Mutating a minibinder against a Mut7-C RNase domain protein

The target is a Mut7-C RNase domain-containing protein from Geobacteraceae.

Target sequence: MERKFIADTMLGKLARWLRIIGCDVEYYPDMDDAELVERAAREGRLILTRDTLLIRRRKARGNHFFVEGDHFRDQLRQVLKAFAIDPFERFLTRCLECNEPLLGIEKAAVRERVPPYVFASRETFRTCPSCDRIYWGATHRVGMAEEIARILDVKP

Starting binder sequence: QSSSSSSSEEDESDRRLLKSFVKEFVESVKFIKKEHKKAGGKDPKKFYKKLKNSLEFYFDQFKLFLGN

Structure prediction before any mutation:
């Protein structure tokens, strides 16, 4: 079982990109610290946080990773390095809204659910079992994969 | 400084990703226009419905990936 995370409210962009990379990360934009720490303990999730007061809570001690810096690129690099996460191995395998693993779906079943251009130009599709959103393979998201590569190479 | 460079690079990153989504939407519009032309330009309600559905789809995708 791969490591599961929960991100504090300050780390929404980080949480989204970790989900794009295929990581199991929960994020709740309005959750208070006490509820976040309790949910982390209950669900076996490591807390990603920038909040120096949050990490002093009893159930957060020894169950957090403090993310330094205000800039998303530095934050992402820290997490990927600390947990040896390959950003391409599980790319776009998890629903960005529901945090659910995506399931394969037959191309014929999505004909009326995606724009005609998407249907005509793609052969493999996935769906979220919770919200029914349709995703298609990493190849149509080359721009996202290129951005991840740029983020990992810090040189201009 | 790395932090200053990272902030400026984040803005450019978001702009590149936005351009990518707009480019795909433009291709979708071209595809729908081609289909309409092949049909002899009849049924303008179907044409505009497809454009509307494509716009809503790509807008949802944009919000989902780029964080509204």
């Amino acid at each position: 079982m791969e490591r599961k995370f929960i991100a504090d409210t300050m780390l929404g962009k980080l949480a989204r990109w970790l989900r794009i990379i295929g990581c199991d990360v929960e994020y709740y934009p309005d959750m208070d610290d006490a509820e976040l720490v309790e949910r982390a303990a209950r669900e076996g999730r490591l807390i990603l946080t920038r909040d120096t007061l949050l990490i002093r809570r009893r159930k957060a001690r020894g169950n957090h990773f403090f993310v330094e810096g205000d800039h998303f690129r530095d934050q992402l690099r820290q997490v990927l390095k600390a947990f040896a996460i390959d950003p391409f191995e599980r790319f776009l395998t998890r629903c960005l809204e529901c945090n659910e693993p995506l399931l394969g779906i037959e191309k014929a079943a999505v004909r009326e659910r995606v724009p005609p251009y998407v249907f005509a130009s793609r052969e493999t599709f996935r769906t979220c079992p919770s919200c029914d959103r349709i995703y298609w393979g990493a190849t149509h998201r080359v721009g996202m994969a290129e951005e991840i590569a740029r983020i990992l190479d810090v040189k201009p | 400084q790395s932090s200053s460079s990272s902030s400026s690079e984040e803005d450019e990153s978001d702009r590149r990703l936005l351009k990518s989504f707009v480019k795909e939407f433009v291709e979708s519009v071209k595809f729908i226009k081609k289909e309409h032309k092949k049909a002899g330009g009849k049924d303008p309600k179907k044409f505009y419905k497809k454009l509307k559905n494509s716009l809503e789809f790509y807008f949802d995708q944009f919000k989902l990936f780029l964080g509204n």

All structures and binding effects described here are computed, not measured.

Round 1. The binder takes p.Glu9Pro, p.Glu10Asp and p.Glu35Met in its first helix. Glu9 rests against target Arg73, Glu10 hydrogen-bonds to the target's Phe72 backbone, and Glu35 grazes target Pro116. The predicted effect is positive, and this design becomes the incumbent. Asp10 bonds to the target backbone at both Phe72 and Arg73, while Met35 settles against target Pro116. A shorter acid and an added nonpolar contact may both help, though neither is tested alone.

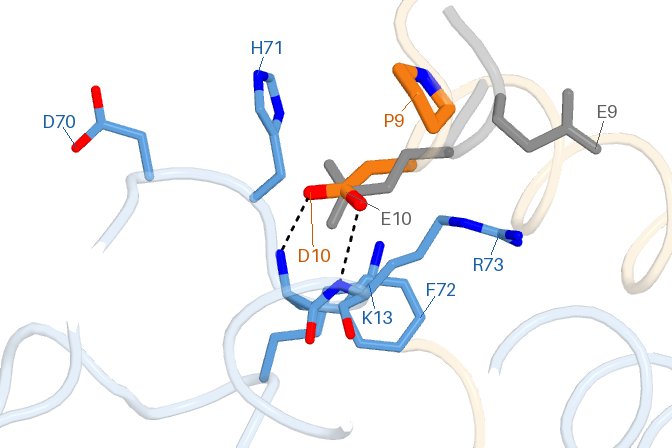
Binder mutations p.Glu10Asp and p.Glu9Pro near target His71, Phe72 and Arg73, with old side chains gray, new ones orange and target residues blue. In every panel, a dashed line is a polar contact in that particular model; only those that persist from model to model count as bonds in the text.

Round 2. Next come p.Arg16Asn, p.Leu17Arg and p.Glu27Asp. Binder Arg16 forms a salt bridge with target Glu147, Leu17 lies on a target patch including Trp17 and Met144, and Glu27 meets target Tyr117. The variant is far less likely to bind, by the model. Asn16 loses the bridge, Arg17 keeps only target Trp17, and Asp27 holds its contact. Losing a charge pair and nonpolar cover together could explain the drop.

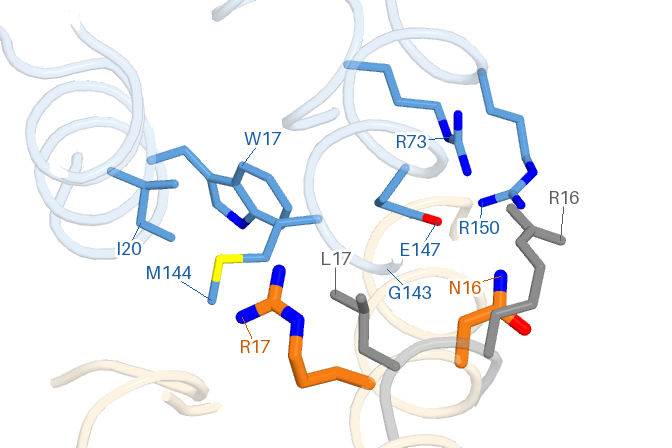
Mutations p.Leu17Arg and p.Arg16Asn near target Trp17, Met144 and Glu147.

Round 3. This round combines p.Ser13Pro, p.Leu17Lys and p.Ile32Leu. Binder Ser13 hydrogen-bonds to target Arg73 and Glu147, Leu17 covers target Trp17 and Met144, and Ile32 touches target Pro116. The prediction is essentially unchanged, so the incumbent stays. Pro13 trades its hydrogen bonds for contact with target Trp17 and Ile151, perhaps compensating for Lys17, which retains only target Met144.

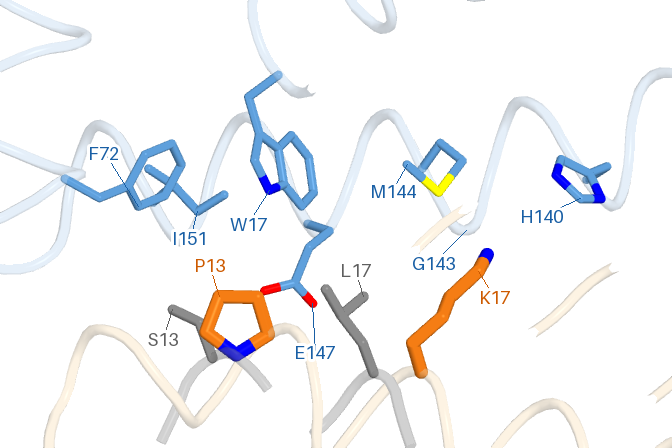
Mutations p.Ser13Pro and p.Leu17Lys near target Trp17, Met144, Glu147 and Ile151.

Round 4. The mutations are p.Ser13Thr, p.Phe31Tyr and p.Ser54Thr. Binder Ser13 bonds to target Arg73 and Glu147, Phe31 lies over target Pro116, Tyr117 and Ala120, and Ser54 meets target Pro115. Together they are predicted to stabilize the complex, making this the new incumbent. Thr13 keeps the hydrogen bonds and adds contact with target Trp17 and Phe72, plausibly through its extra methyl group. Tyr31 and Thr54 keep the same partners, and their share of the gain is unknown.

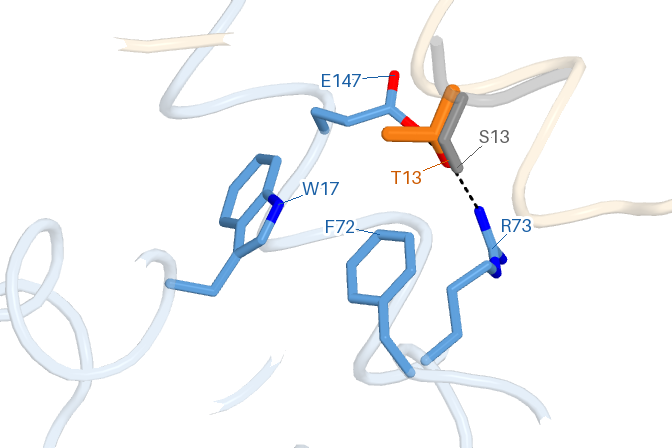
Mutation p.Ser13Thr among target Trp17, Phe72, Arg73 and Glu147.

Round 5. Here the binder receives p.Ser20Ile, p.Glu24Asp and p.Lys49Arg. Ser20 and Lys49 have no lasting target contact, and Glu24 only brushes target Arg122 and nearby residues. The predicted effect is neutral, and nothing is carried forward. Ile20 reaches target Gly143 and Asp24 forms a salt bridge with target Arg122. These contacts may be too exposed to add much.

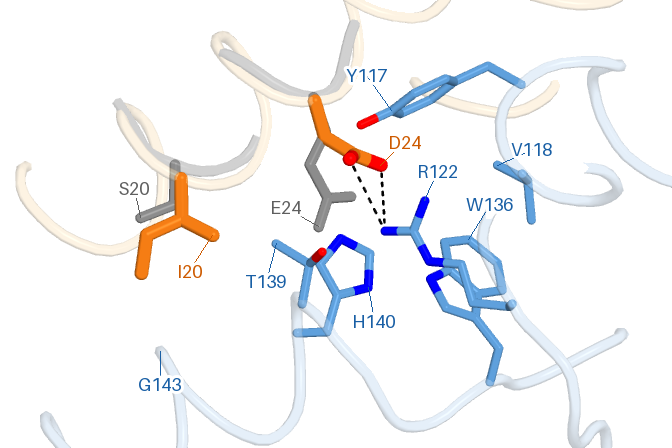
Mutations p.Glu24Asp and p.Ser20Ile near target Arg122, His140 and Gly143.

Round 6. The next set is p.Ser3Met, p.Ser28Ala and p.Ile32Leu. Binder Ser3 has no steady partner, while Ser28 touches target Tyr117 and Ile32 touches target Pro116. By the model, binding is about as likely as before, and the incumbent remains. The contacts are unchanged, suggesting that position 28 needs no hydroxyl and position 32 accepts either aliphatic shape.

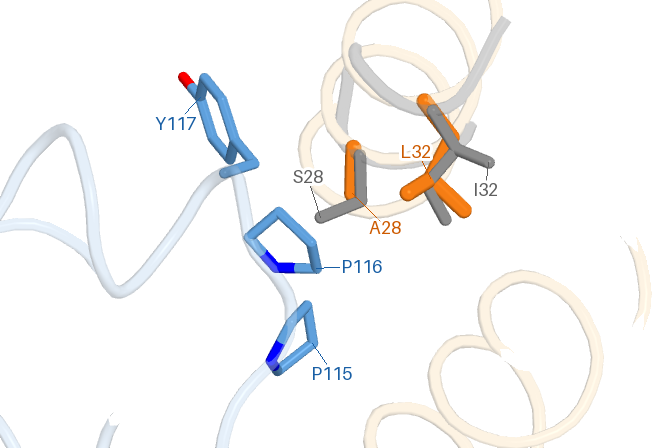
Mutations p.Ser28Ala and p.Ile32Leu beside target Pro116 and Tyr117.

Round 7. This variant carries p.Glu24Arg, p.Glu27Asp and p.Leu64Glu. Binder Glu24 skims target Arg122, Glu27 meets target Tyr117, and Leu64 nestles among target Leu96, Glu97, Arg133 and Tyr135. The predicted effect is strongly negative. No reliable binding arrangement emerges, so new contacts cannot be read. Charge repulsion is one possibility, since Glu64 would sit near target Glu97 and Arg24 near target Arg122.

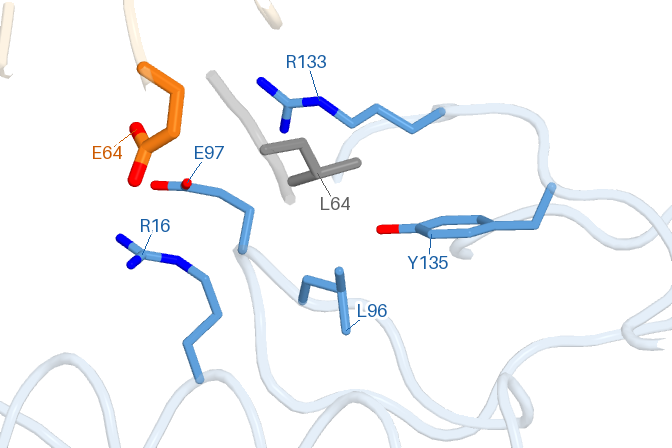
Mutation p.Leu64Glu, laid onto the incumbent's pose, near target Leu96, Glu97, Arg133 and Tyr135.

Round 8. Phenylalanines enter through p.Leu17Phe, p.Leu64Phe and p.Gly67Phe. Binder Leu17 contacts target Trp17 and Met144, Leu64 occupies the site by target Leu96 and Tyr135, and Gly67 grazes target Arg16. The combination is predicted to destabilize the complex severely. Phe17 and Phe64 keep their partners and gain others, while Phe67 finds none. However, binder Gln61 loses target Trp136 and Phe65 loses target Leu92, so the extra bulk may dislodge neighbors.

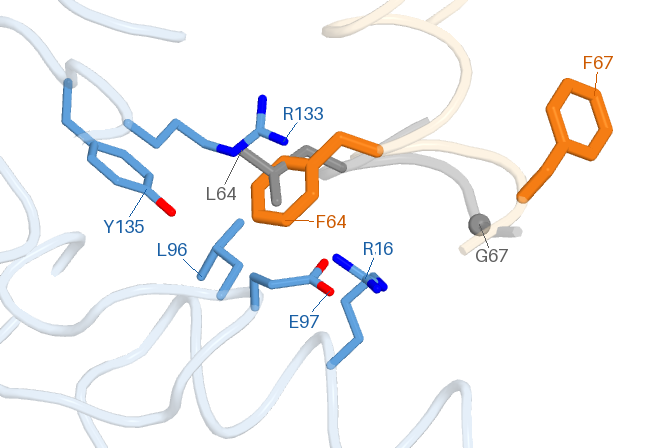
Mutations p.Leu64Phe and p.Gly67Phe near target Arg16, Leu96 and Tyr135.

Round 9. The binder now takes p.Leu17Lys, p.Tyr31Asn and p.Asn68Gln. Leu17 sits on target Trp17 and Met144, Tyr31 spans target Pro116, Tyr117 and Ala120, and Asn68 brushes target Arg16. By the model, this design is much less likely to bind. Lys17 keeps only target Met144, and Asn31 only target Tyr117. Lys17 is tolerated in round 3, which casts suspicion on the lost ring at 31, although Pro13 may cushion the lysine there.

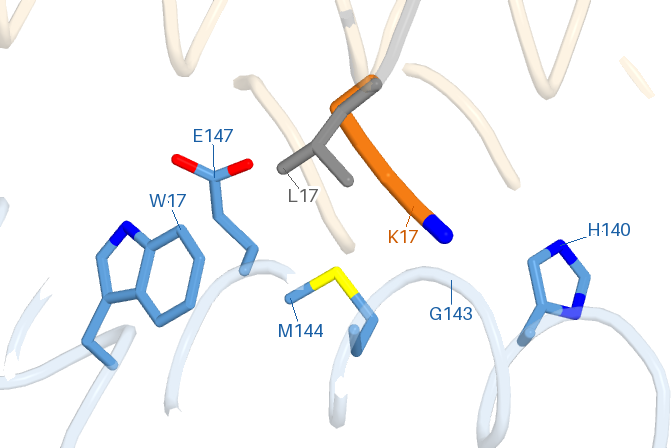
Mutation p.Leu17Lys near target Trp17, Met144 and Glu147.

Round 10. This round tests p.Asp10Glu, p.Asp60Glu and p.Phe65Met. Binder Asp10 bonds to the target's Phe72 and Arg73 backbone, Asp60 pairs with target Arg133, and Phe65 fills a pocket of target Ile20, Leu92, Leu96, Tyr135 and Met144. The predicted effect is negative. Glu10 loses the Arg73 bond, Glu60 loses the salt bridge, and Met65 retains only target Met144. Even these conservative swaps seem to miss the local geometry.

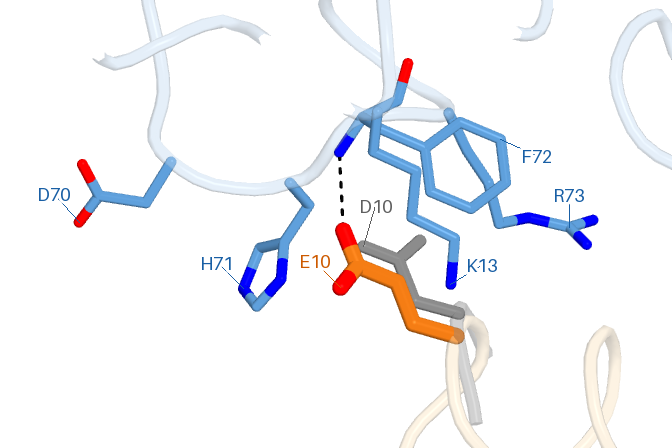
Mutation p.Asp10Glu beside target His71, Phe72 and Arg73.

Round 11. Next are p.Asp10Trp, p.Tyr58Met and p.Leu64Lys. Binder Asp10 holds the target backbone at Phe72 and Arg73, Tyr58 leans on target Pro115, and Leu64 lies against target Leu96 and Tyr135. A large destabilization of the complex is predicted. Trp10 has no stable contact, and Met58 makes only glancing ones. Lys64 gives up target Leu96 and Tyr135 and brings a positive charge close to target Arg133. Any of these changes could contribute.

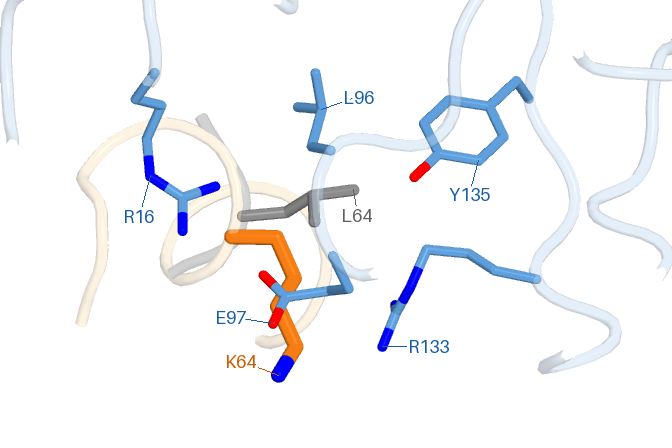
Mutation p.Leu64Lys near target Leu96, Glu97, Arg133 and Tyr135.

Round 12. The mutations are p.Asp14Ala, p.Leu17Gly and p.Glu24Asp. Binder Asp14 forms a salt bridge with target Lys13, Leu17 covers target Trp17 and Met144, and Glu24 skims target Arg122. Binding becomes far less likely, by the model. Ala14 and Gly17 lose their contacts, and glycine may also loosen the helix. Asp24 pairs with target Arg122 as in the neutral round 5, so the other mutations are the likelier cause.

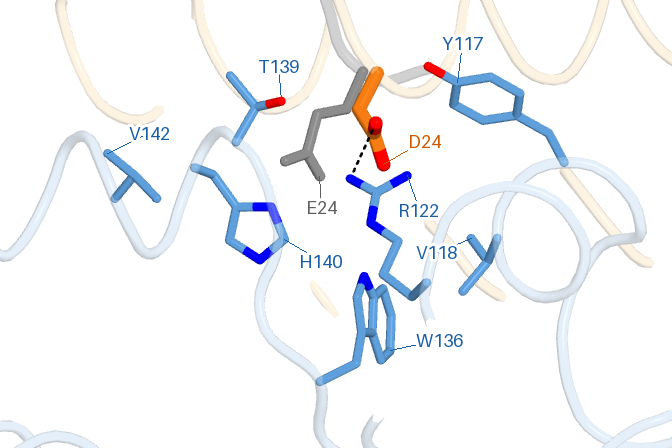
Mutation p.Glu24Asp near target Tyr117, Arg122 and His140.

Round 13. This design has p.Pro9Gln, p.Thr54Tyr and p.Phe65Val. Binder Pro9 touches target Arg73, Thr54 touches target Pro115, and Phe65 occupies its hydrophobic pocket. The effect is predicted to be strongly negative. Tyr54 adds target Pro116, but Gln9 only grazes target Arg73 and Val65 reaches only target Met144. Valine is probably too short to fill the pocket.

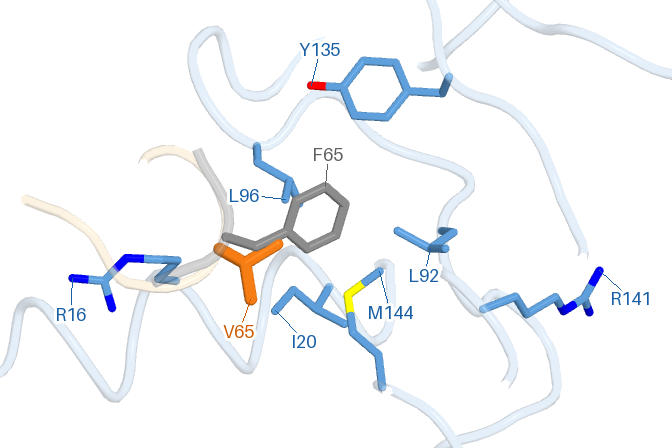
Mutation p.Phe65Val near target Ile20, Leu92, Leu96, Tyr135 and Met144.

Round 14. The binder's second helix receives p.Phe57Pro, p.Asp60Ser and p.Leu66Gln. Phe57 rests on target Val114, Pro115 and Trp136, Asp60 pairs with target Arg133, and Leu66 brushes target Arg16. These mutations are predicted to destabilize the complex greatly, and the model cannot place the binder with confidence. Proline removes an aromatic ring and may kink the helix, while serine cannot form the salt bridge.

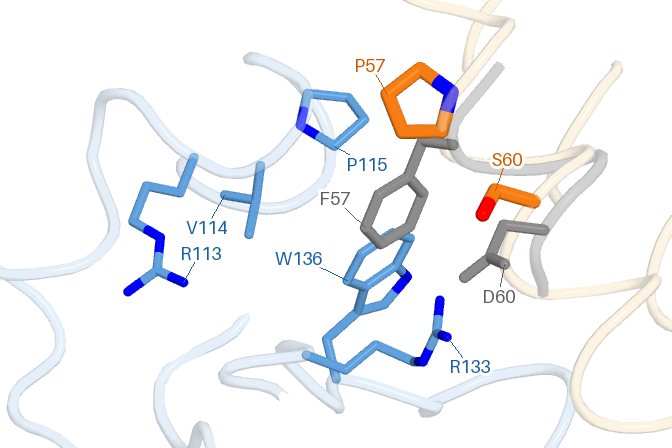
Mutations p.Phe57Pro and p.Asp60Ser near target Val114, Pro115, Arg133 and Trp136.

Round 15. The set here is p.Asp14Glu, p.Leu66Lys and p.Gly67Tyr. Binder Asp14 pairs with target Lys13, while Leu66 and Gly67 lightly touch target Arg16. The variant is less likely to bind, by the model. Glu14 keeps the salt bridge, the Lys66 backbone bonds to target Arg16, and Tyr67 contacts target Gly12, Lys13 and Arg16. These added contacts do not explain the decline.

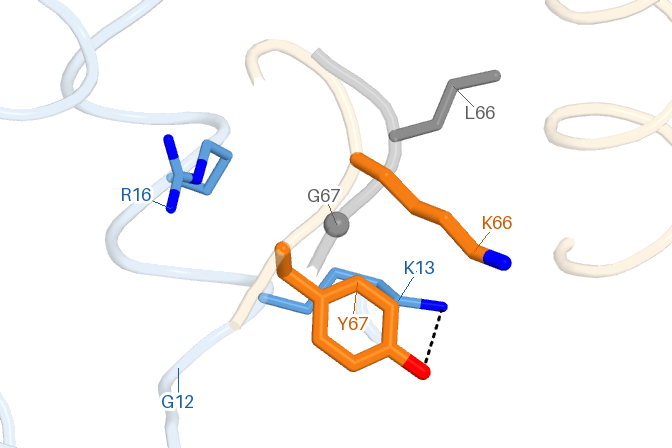
Mutations p.Gly67Tyr and p.Leu66Lys near target Gly12, Lys13 and Arg16.

Round 16. This round brings p.Thr13Val, p.Phe21Tyr and p.Phe65Gln. Binder Thr13 hydrogen-bonds to target Arg73 and Glu147, Phe21 has no steady partner, and Phe65 sits in its pocket. The predicted effect is negative. Tyr21 gains target His140, but Val13 loses the hydrogen bonds and Gln65 retains only target Met144. A polar amide seems a poor substitute for the ring on such a greasy surface.

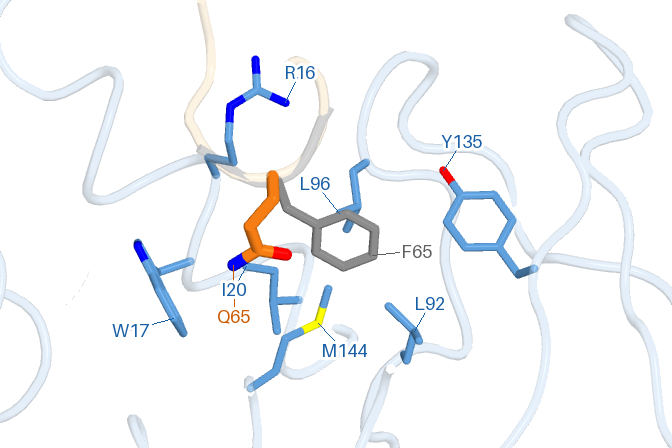
Mutation p.Phe65Gln near target Ile20, Leu92, Leu96, Tyr135 and Met144.

Round 17. The binder takes p.Tyr31Ile, p.Phe57Ala and p.Asn68Asp. Tyr31 covers target Pro116, Tyr117 and Ala120, Phe57 covers target Val114, Pro115 and Trp136, and Asn68 skims target Arg16. The complex is predicted to be destabilized. Ile31 loses target Ala120, Ala57 keeps only target Pro115, and binder Asp60 loses its salt bridge. New hydrogen bonds elsewhere apparently fail to make up for the missing rings.

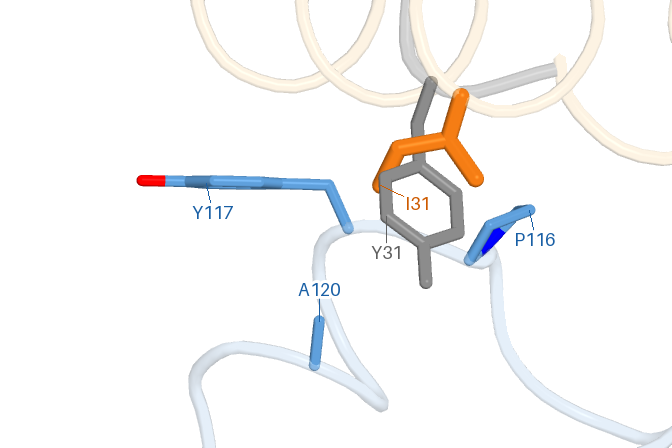
Mutation p.Tyr31Ile beside target Pro116, Tyr117 and Ala120.

Round 18. Adjacent positions change with p.Leu64Gln, p.Phe65Leu and p.Leu66Glu. Binder Leu64 lies by target Leu96 and Tyr135, Phe65 fills the neighboring pocket, and Leu66 grazes target Arg16. By the model, binding is less likely. Gln64 hydrogen-bonds to target Tyr135, but Leu65 only brushes target Arg16 and Met144, and Glu66 has no partner. Hydrophobicity alone appears insufficient at position 65.

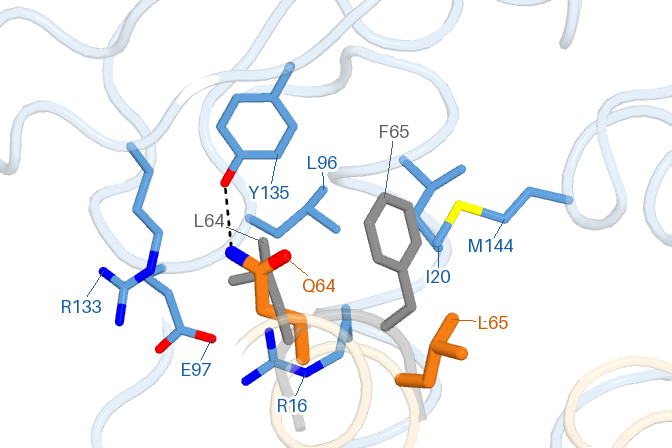
Mutations p.Leu64Gln and p.Phe65Leu near target Leu96, Tyr135 and Met144.

Round 19. The mutations are p.Asp14Glu, p.Tyr31Ile and p.Phe65Ser. Binder Asp14 pairs with target Lys13, Tyr31 spans target Pro116, Tyr117 and Ala120, and Phe65 fills its pocket. The predicted effect is strongly negative. Glu14 keeps the bridge, Ile31 again loses target Ala120, and Ser65 makes only faint contacts. The vacated pocket is a likely contributor.

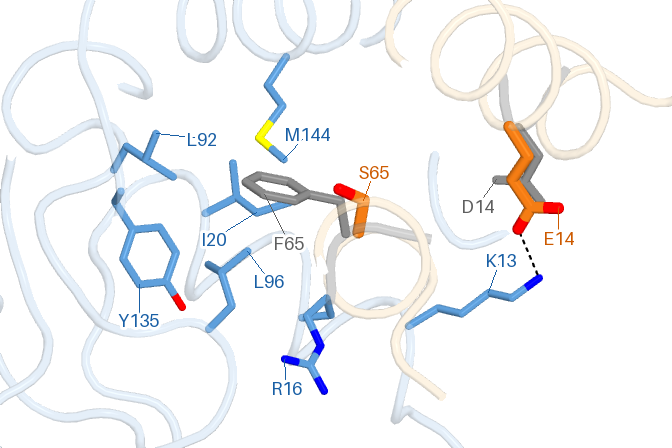
Mutations p.Phe65Ser and p.Asp14Glu near target Lys13, Leu92, Leu96 and Met144.

The best design is the incumbent from round 4, carrying p.Glu9Pro, p.Glu10Asp, p.Ser13Thr, p.Phe31Tyr, p.Glu35Met and p.Ser54Thr. By the model, it is far more likely to bind than the starting design, and its interface is predicted with confidence.

Final binder sequence: QSSSSSSSPDDETDRRLLKSFVKEFVESVKYIKKMHKKAGGKDPKKFYKKLKNTLEFYFDQFKLFLGN

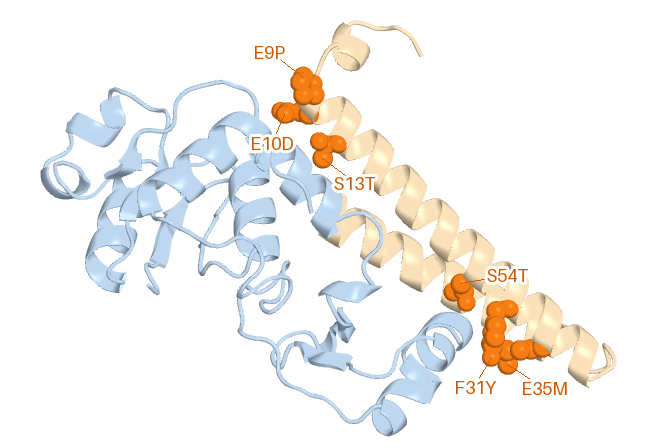
The final complex, with the target pale blue, the binder pale orange and side chains that differ from the start shown as orange spheres.

What does this target want from a binder? Since mutations always come in groups, the preferences at single positions are inferences. On the binder's first helix, the predictions favor Asp10 against the target's Phe72 and Arg73 backbone, and Thr13 for combining hydrogen bonds with nonpolar contact. They also favor Leu17 over target Trp17 and Met144, and an aromatic ring at 31, with Ile32 and Met35, around target Pro116.

On the second helix, they favor Phe57 against target Pro115 and Trp136, Leu64 by target Leu96 and Tyr135, and Phe65 in the hydrophobic pocket, which no tested replacement fills. Salt bridges from binder Asp14, Arg16 and Asp60 to target Lys13, Glu147 and Arg133, respectively, look worth keeping.

Binder positions 3, 20, 28 and 49 appear tolerant. The predictions argue against shrinking the aromatic anchors, placing a charge at 64, putting proline at 57 or glycine at 17, and adding bulk at 67 simply to gain contacts.